# Antibody variants against a bacterial addiction module antitoxin

Target, a bacterial addiction module antitoxin: MTKDEPSIVAVVVTSSFKRELKDLKKRYPSIRVDLEPTIKQLEAGETPGDQISGTGYTVYKVRISNRDAKRGKSGGYRVIYYICTPLKVLLVALYSKSDRSDIPADEVKELIQQANKELETENS

Starting antibody Fv, with VH and VL each numbered sequentially: VH: QVQLVQSGAEVKKPGASVKVSCKGSGYTFSLHKTHWVRQAPGQRLEWIGEIHPFFEIPRYNQKFKGRVTLTVDISASTAYMELSSLRSEDTAVYYCARANRFNPARDIWGQGTLVTVSS VL: DVVMTQSPLSLPVTPGEPASISCRSSQSPPNPYLLLLLNWYLQKPGQSPQLLIYGLSNRASGVPDRFSGSGSGTDFTLKISRVEAEDVGVYYCMQLMQVPRTFGQGTKVEIK

Structure prediction before any mutation:
């Protein structure tokens, strides 16, 4: 059928996600390699991970293995993403489980509201 | 203003490589894919590939059989397309473009870079 | 690869008259629940391509409302309700459903 992998959904990086990735990369230099399969899944229209309720948005949390977190570390990365439209996904949060256990639904809602505001002002 | 400025024209011999640069300004470079498209004289537009600059994940047209490499330098807001093992049929104008499905006012193309491959 | 086939390849027009350009894809979208990602571009003589229509039917910023896009399945159409002299050039459809992204052959619109 298709000769190549589908890439139909835009994956948008928010300033919160960008900042968190920059910080984590200092400790975990392989973070981009670890994220890549999930980014490709999202671009293909897949929705990996578990849905987060209580935000009023279509939001998922996906767990990602951390190849740099060896021996004695338990946590991988968590990515929170918001389905803005069927063709657009916003990456709103990134954290290591070693740094925090979870993000409350109210905080996720605030991150999404900020991300939407950023999208509206991108042109300026 | 939103702008893509490409490097200048190049003349190459068969078997050589060429690297075309594309500098973006007036937008957040890391948030938008950069596409590369070429047009041989009198021919249709042909998609070469695209790269997501934040994740540096390229996707390629397999027609080029691994001869193309797309890279970015986020700190310089610049995308690069390198085409190796050049052939005479690679003579074309090479364009970079920022495609933006979310804000139609922001779809913009570079001015084009003529690459001539001749013996 | 998805092959995009345009018709006609040459379209002489009289200013003020309508024009219609057809584009057909060799494959349906890989997911029937997603909007077909189809764009139209105009390349005026000596210029870079410029976006006219994105996402099948949405006009890009600054594009006059005489341009409209439509389609379903594998058949897509660009219409110009009243052609003006500045509309000359080569029109391309492009699919973004799959990698590689592919263009039609182009339709050269010119004034009679």
């Amino acid at each position: 059928m298709t000769k190549d992998e589908p890439s139909i959904v835009a994956v948008v990086v928010t300033s919160s996600f960008k900042r968190e990735l920059k910080d984590l990369k200092k400790r975990y230099p392989s973070i981009r390699v670890d994220l890549e399969p999930t980014i490709k899944q999202l671009e293909a229209g897949e929705t990996p991970g578990d849905q987060i309720s209580g935000t009023g948005y279509t939001v998922y949390k996906v767990r990602i293995s951390n190849r740099d977190a060896k021996r004695g570390k338990s946590g991988g990365y968590r990515v929170i993403y918001y389905i803005c439209t069927p063709l657009k996904v916003l990456l709103v949060a990134l954290y290591s489980k070693s740094d925090r256990s979870d993000i409350p639904a109210d905080e996720v809602k605030e991150l999404i509201q900020q991300a939407n505001k950023e999208l509206e002002t991108e042109n300026s | 203003q939103v702008q893509l400025v490409q490097s200048g024209a190049e003349v190459k011999k068969p078997g050589a490589s060429v690297k075309v640069s594309c500098k973006g300004s007036g937008y957040t470079f890391s948030l938008h894919k950069t596409h590369w498209v070429r047009q041989a004289p009198g021919q249709r537009l042909e998609w070469i590939g695209e790269i997501h600059p934040f994740f540096e994940i390229p996707r390629y047209n397999q027609k080029f059989k691994g001869r193309v490499t797309l890279t970015v330098d986020i700190s310089a807001s610049t995308a690069y397309m390198e085409l190796s093992s050049l052939r005479s049929e690679d003579t074309a104008v090479y364009y970079c473009a920022r495609a933006n499905r979310f804000n139609p006012a922001r779809d913009i193309w570079g001015q084009g870079t003529l690459v001539t491959v001749s013996s | 690869d998805v092959v995009m086939t345009q018709s006609p390849l040459s379209l002489p027009v009289t200013p003020g008259e309508p024009a219609s350009i057809s584009c057909r894809s060799s494959q349906s979208p890989p997911n029937p629940y997603l909007l077909l990602l189809l764009n139209w571009y105009l390349q005026k003589p000596g210029q870079s391509p410029q976006l006219l229509i994105y996402g099948l039917s949405n006009r890009a910023s600054g594009v006059p409302d005489r341009f409209s896009g439509s389609g379903s399945g594998t058949d897509f159409t660009l219409k110009i309700s009243r052609v003006e002299a500045e509309d000359v050039g080569v029109y391309y459809c492009m699919q973004l459903m799959q990698v590689p992204r592919t263009f039609g052959q182009g339709t050269k619109v010119e004034i009679k």

All structures and outcomes here are computed, not measured, and real binding may differ.

## Trial 1: VH R59->K

Introduce VH R59->K and what you get is a steep decline in predicted binding. In CDR-H2, R59 forms salt bridges with target E5 and E43 and rests against target E5 and S7. With lysine, the complex cannot be placed reliably. The charge is unchanged, so arginine's reach and broad guanidinium group probably matter. The start remains the running best.

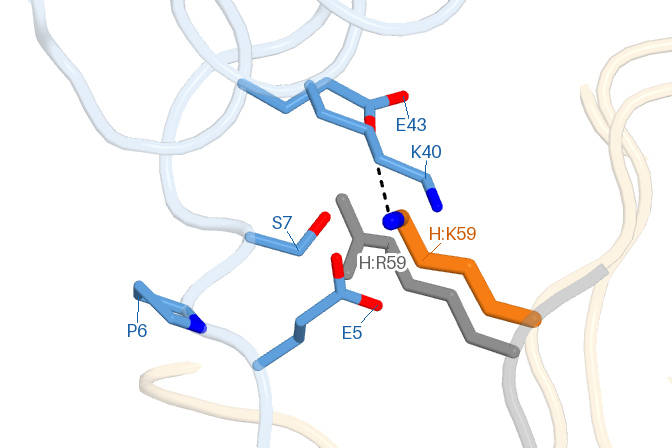
VH R59->K near target E5, S7 and E43, with the old side chain gray, the new one orange and target residues blue. Each close-up shows one of several predicted models, with close polar atoms joined by dashes; the text follows the consensus of the predictions, so the two can differ.

## Trial 2: VL V99->K

When VL V99->K is modeled, the complex is strongly destabilized. This CDR-L3 valine only grazes target D4, E5 and S7. A lysine might seem suited to the acidic neighbors, but no dependable binding arrangement emerges, perhaps because the long side chain does not fit.

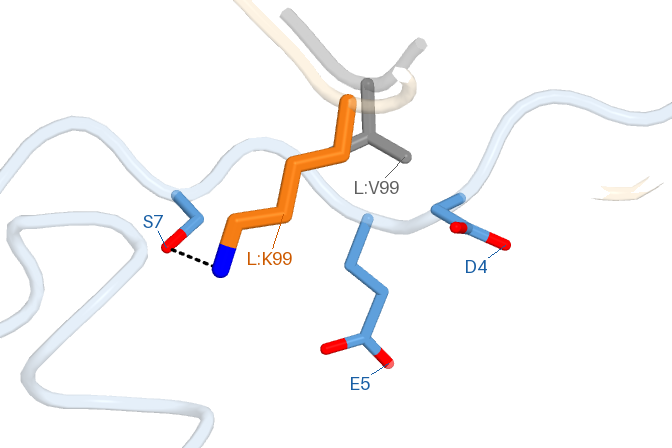
VL V99->K beside target D4, E5 and S7.

## Trial 3: VH F55->Y

VH F55->Y seems to hurt predicted binding badly. F55, in CDR-H2, nestles among target V13, F17, I39 and L91, while the tyrosine variant has no convincing bound structure. The likely cause is the added hydroxyl, which is costly to bury among nonpolar side chains.

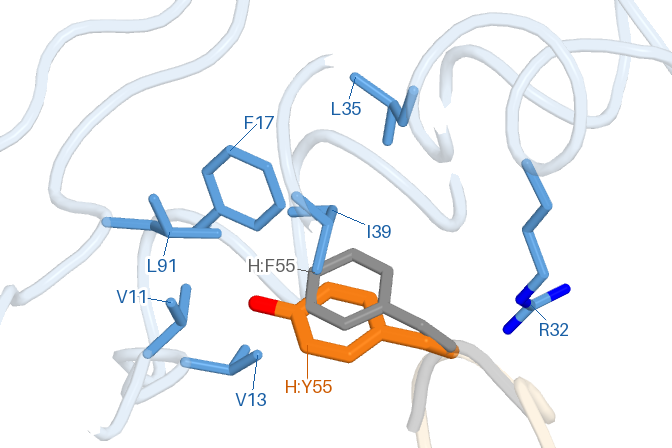
VH F55->Y among target V13, F17, L35, I39 and L91.

## Trial 4: VL L34->Y

Given VL L34->Y, predicted binding rises. The CDR-L1 leucine lies against target I8, whereas the tyrosine makes no lasting target contact in this model. VH R106 also loses its hydrogen bonding and packing with target N123, so the contacts do not explain the gain. This variant becomes the running best.

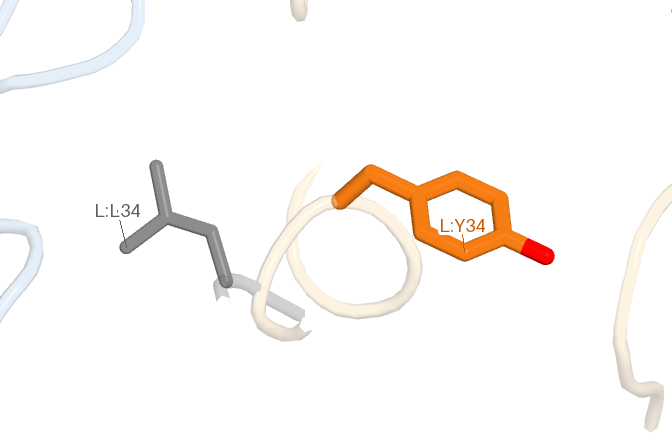
VL L34->Y, with the old binder overlaid on the new pose and no target residue near enough to draw.

## Trial 5: VH R59->K

For the VH R59->K variant, now carrying VL Y34, the interface is predicted to bind far worse. Lysine keeps the contact with target S7 and the salt bridge to target E43, but gives up the bridge to target E5. This suggests that arginine spans these glutamates in a way lysine cannot.

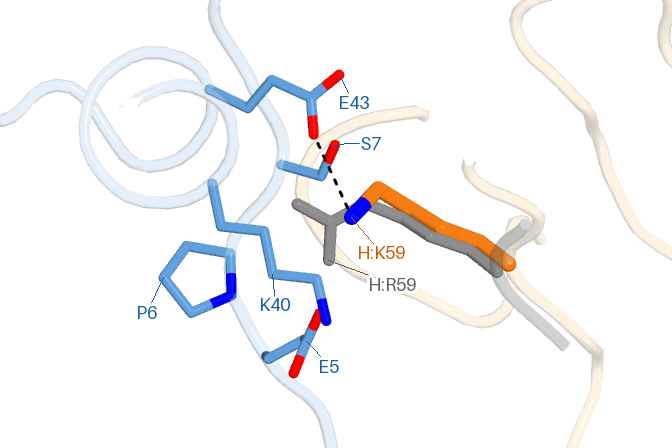
VH R59->K with target E5, P6, S7, K40 and E43.

## Trial 6: VL V99->Y

Introduce VL V99->Y and you get a large decline in expected binding. In the running best, the V99 backbone hydrogen-bonds to the backbone of target E5. Tyrosine keeps that bond and adds hydrogen bonding and packing with target S7. However, the binder shifts, and target S7 loses its contact with VH R59 and its backbone bond with VL R101. As with lysine, a larger side chain seems to disturb its surroundings.

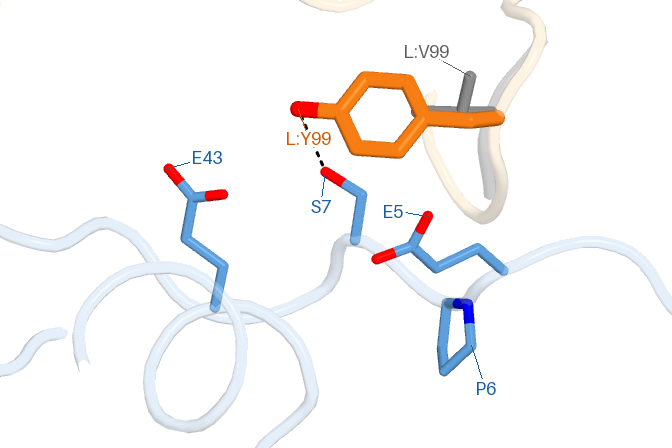
VL V99->Y near target E5, P6, S7 and E43.

## Trial 7: VH Y27->V

When VH Y27->V is modeled, the complex is destabilized. Neither residue at this CDR-H1 position touches the target consistently. Hydrogen bonds even appear elsewhere, from VH K33 to target S7 and from VH H52 to the backbone of target V11. The contacts leave the loss unexplained, though tyrosine may help support the loop.

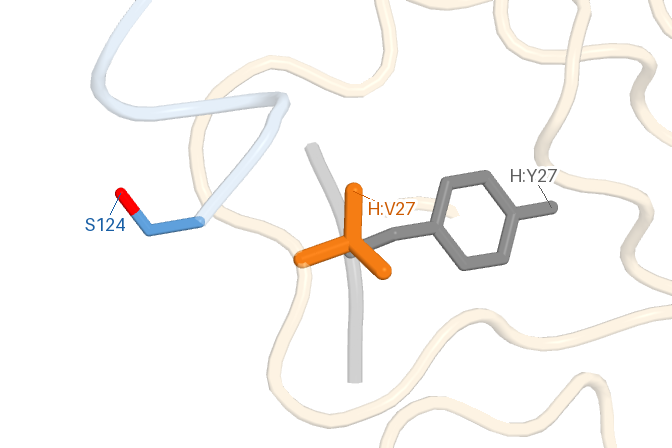
VH Y27->V with target S124.

## Trial 8: VH F54->R

VH F54->R appears very damaging to computed binding. F54, in CDR-H2, presses against target V13, F17, K18 and L21, and its backbone hydrogen-bonds to target R32. The arginine variant yields no trustworthy placement, plausibly because a positive charge is unwelcome on a nonpolar patch flanked by basic residues.

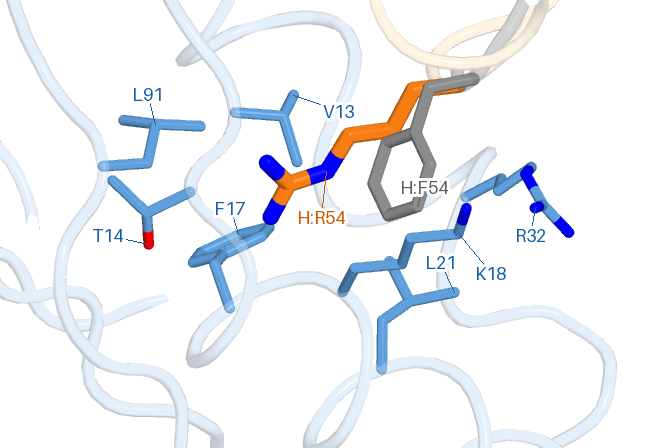
VH F54->R overlaid on the earlier design's pose, near target V13, F17, K18, L21 and R32.

## Trial 9: VH R59->N

Given VH R59->N, predicted binding drops sharply. Asparagine hydrogen-bonds to target S7, but it is short and neutral, and the salt bridges to target E5 and E43 disappear. VL L36 also parts from target L87. Together with the lysine results, this points to a need for both charge and reach.

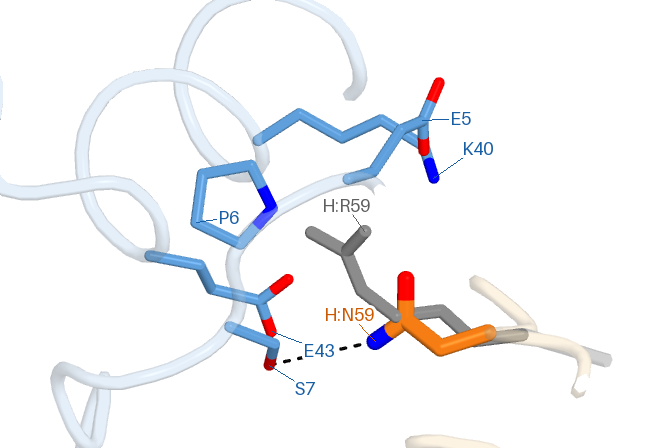
VH R59->N near target E5, S7, K40 and E43.

## Trial 10: VH F54->V

For the VH F54->V variant, the interface is predicted to bind far better. Valine keeps the contact with target V13 and the backbone bond to target R32, while letting go of target F17, K18 and L21. Its neighbors gain: VH F55 reaches target L35, and VH H52 and VH R101 hydrogen-bond to the target backbone at V11 and I8, respectively. Contacts of VH L31 with target V13 and VH F102 with target E122 are lost.

A compact nonpolar residue may let the loop seat better, without the length or charge of arginine. The running best now carries VL L34->Y + VH F54->V.

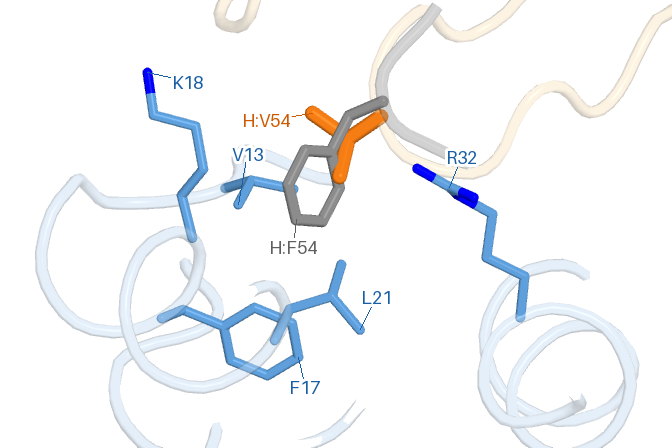
VH F54->V with target V13, F17, K18, L21 and R32.

## Trial 11: VH P104->Q

Introduce VH P104->Q and the result is a decline in predicted binding. Neither residue holds a steady target contact, but VH R101, also in CDR-H3, comes away from target A10. Proline restricts the backbone, so it may keep this loop in a useful shape.

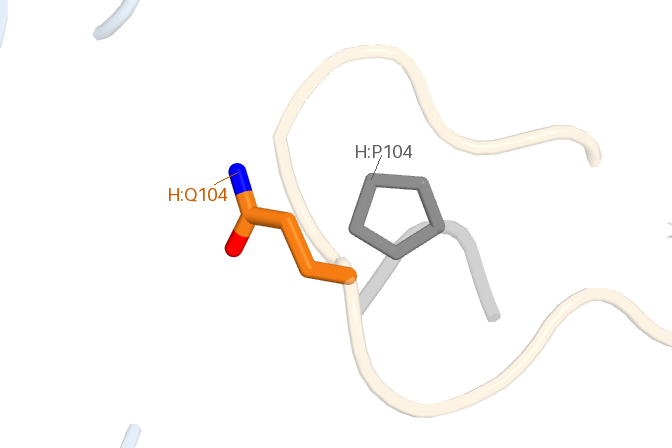
VH P104->Q, with no target residue close enough to show.

## Trial 12: VH R106->S

When VH R106->S is modeled, the complex loses stability. This CDR-H3 arginine only brushes target S124, and serine makes no persistent contact. Elsewhere, VH R101 gains a salt bridge to target E122, but VH T28 and L31 lose their hold on that glutamate, and VH H52 loses its bond to target V11. The cost therefore looks indirect.

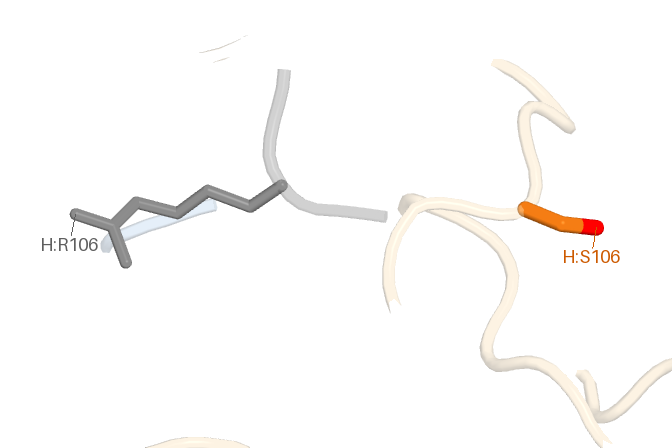
VH R106->S, with the old binder overlaid on the new pose and no target residue within drawing range.

## Trial 13: VH T28->Y

VH T28->Y seems to hurt modeled binding severely. The CDR-H1 threonine hydrogen-bonds to target E122, whereas tyrosine merely leans on it. A bulky ring is probably a poor replacement for a small, well-placed hydrogen-bond donor beside this carboxylate.

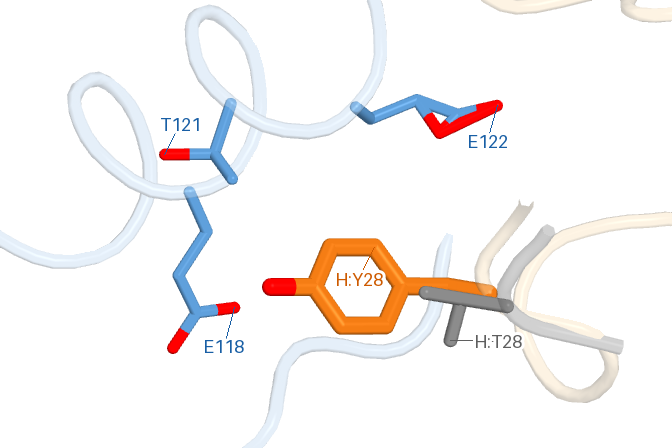
VH T28->Y near target E118, T121 and E122.

## Trial 14: VH H52->Y

Given VH H52->Y, predicted binding rises. Tyrosine preserves the hydrogen bond that this CDR-H2 histidine makes to the backbone of target V11. VH L31 moves from target E122 onto target V13 and K18, and VH R101 gains a bond to the backbone of target V13. Meanwhile, VH T28 loses its bond to target E122, and VH V54 leaves target V13.

The benefit may come from this wider rearrangement. It also suggests that the lost threonine bond alone does not account for trial 13. This variant becomes the running best.

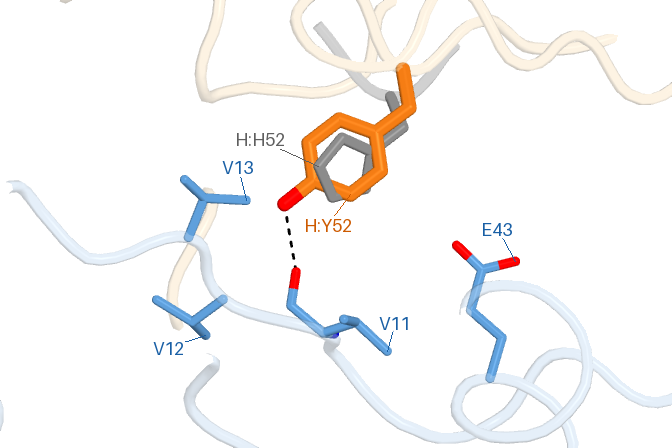
VH H52->Y with target V11, V12, V13 and E43.

## The best design and what the target wants

The overall best design carries VL L34->Y + VH F54->V + VH H52->Y. It is predicted to bind far better than the start, with a confidently modeled interface.

Its sequence: VH: QVQLVQSGAEVKKPGASVKVSCKGSGYTFSLHKTHWVRQAPGQRLEWIGEIYPVFEIPRYNQKFKGRVTLTVDISASTAYMELSSLRSEDTAVYYCARANRFNPARDIWGQGTLVTVSS VL: DVVMTQSPLSLPVTPGEPASISCRSSQSPPNPYYLLLLNWYLQKPGQSPQLLIYGLSNRASGVPDRFSGSGSGTDFTLKISRVEAEDVGVYYCMQLMQVPRTFGQGTKVEIK

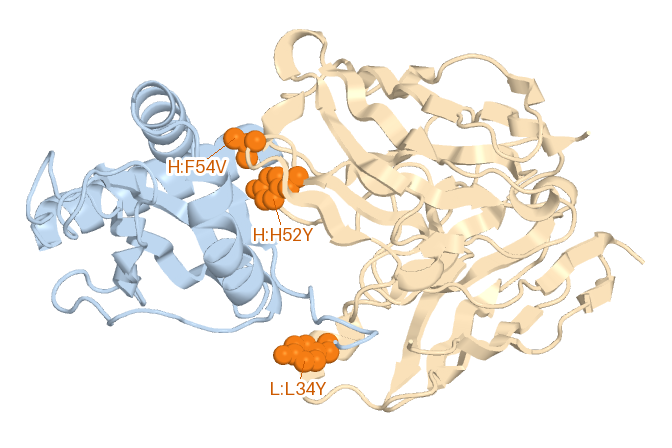
The whole final complex, with the target pale blue, the binder pale orange and the side chains that differ from the start as orange spheres.

The predictions favor an interface built around CDR-H2. VH F55 supplies a purely nonpolar ring for target V13, F17, L21, L35, I39 and L91. Beside it, small valine is preferred at VH 54, and tyrosine at VH 52 bonds to the target backbone. VH 59 calls for arginine to bridge target E5 and E43.

Around this core, VH R101 and F102 engage target residues including V12, V13 and E122, while CDR-L1 covers target I8, P86 and L87. Tyrosine is favored at VL 34 and touches target I8 in the final model. The predictions also favor keeping compact residues at VH T28 and VL V99, and retaining VH Y27, P104 and R106 despite their sparse direct contact.

They argue against a hydroxyl at VH 55, arginine at VH 54, a shorter side chain at VH 59, and extra bulk at VH 28 or VL 99.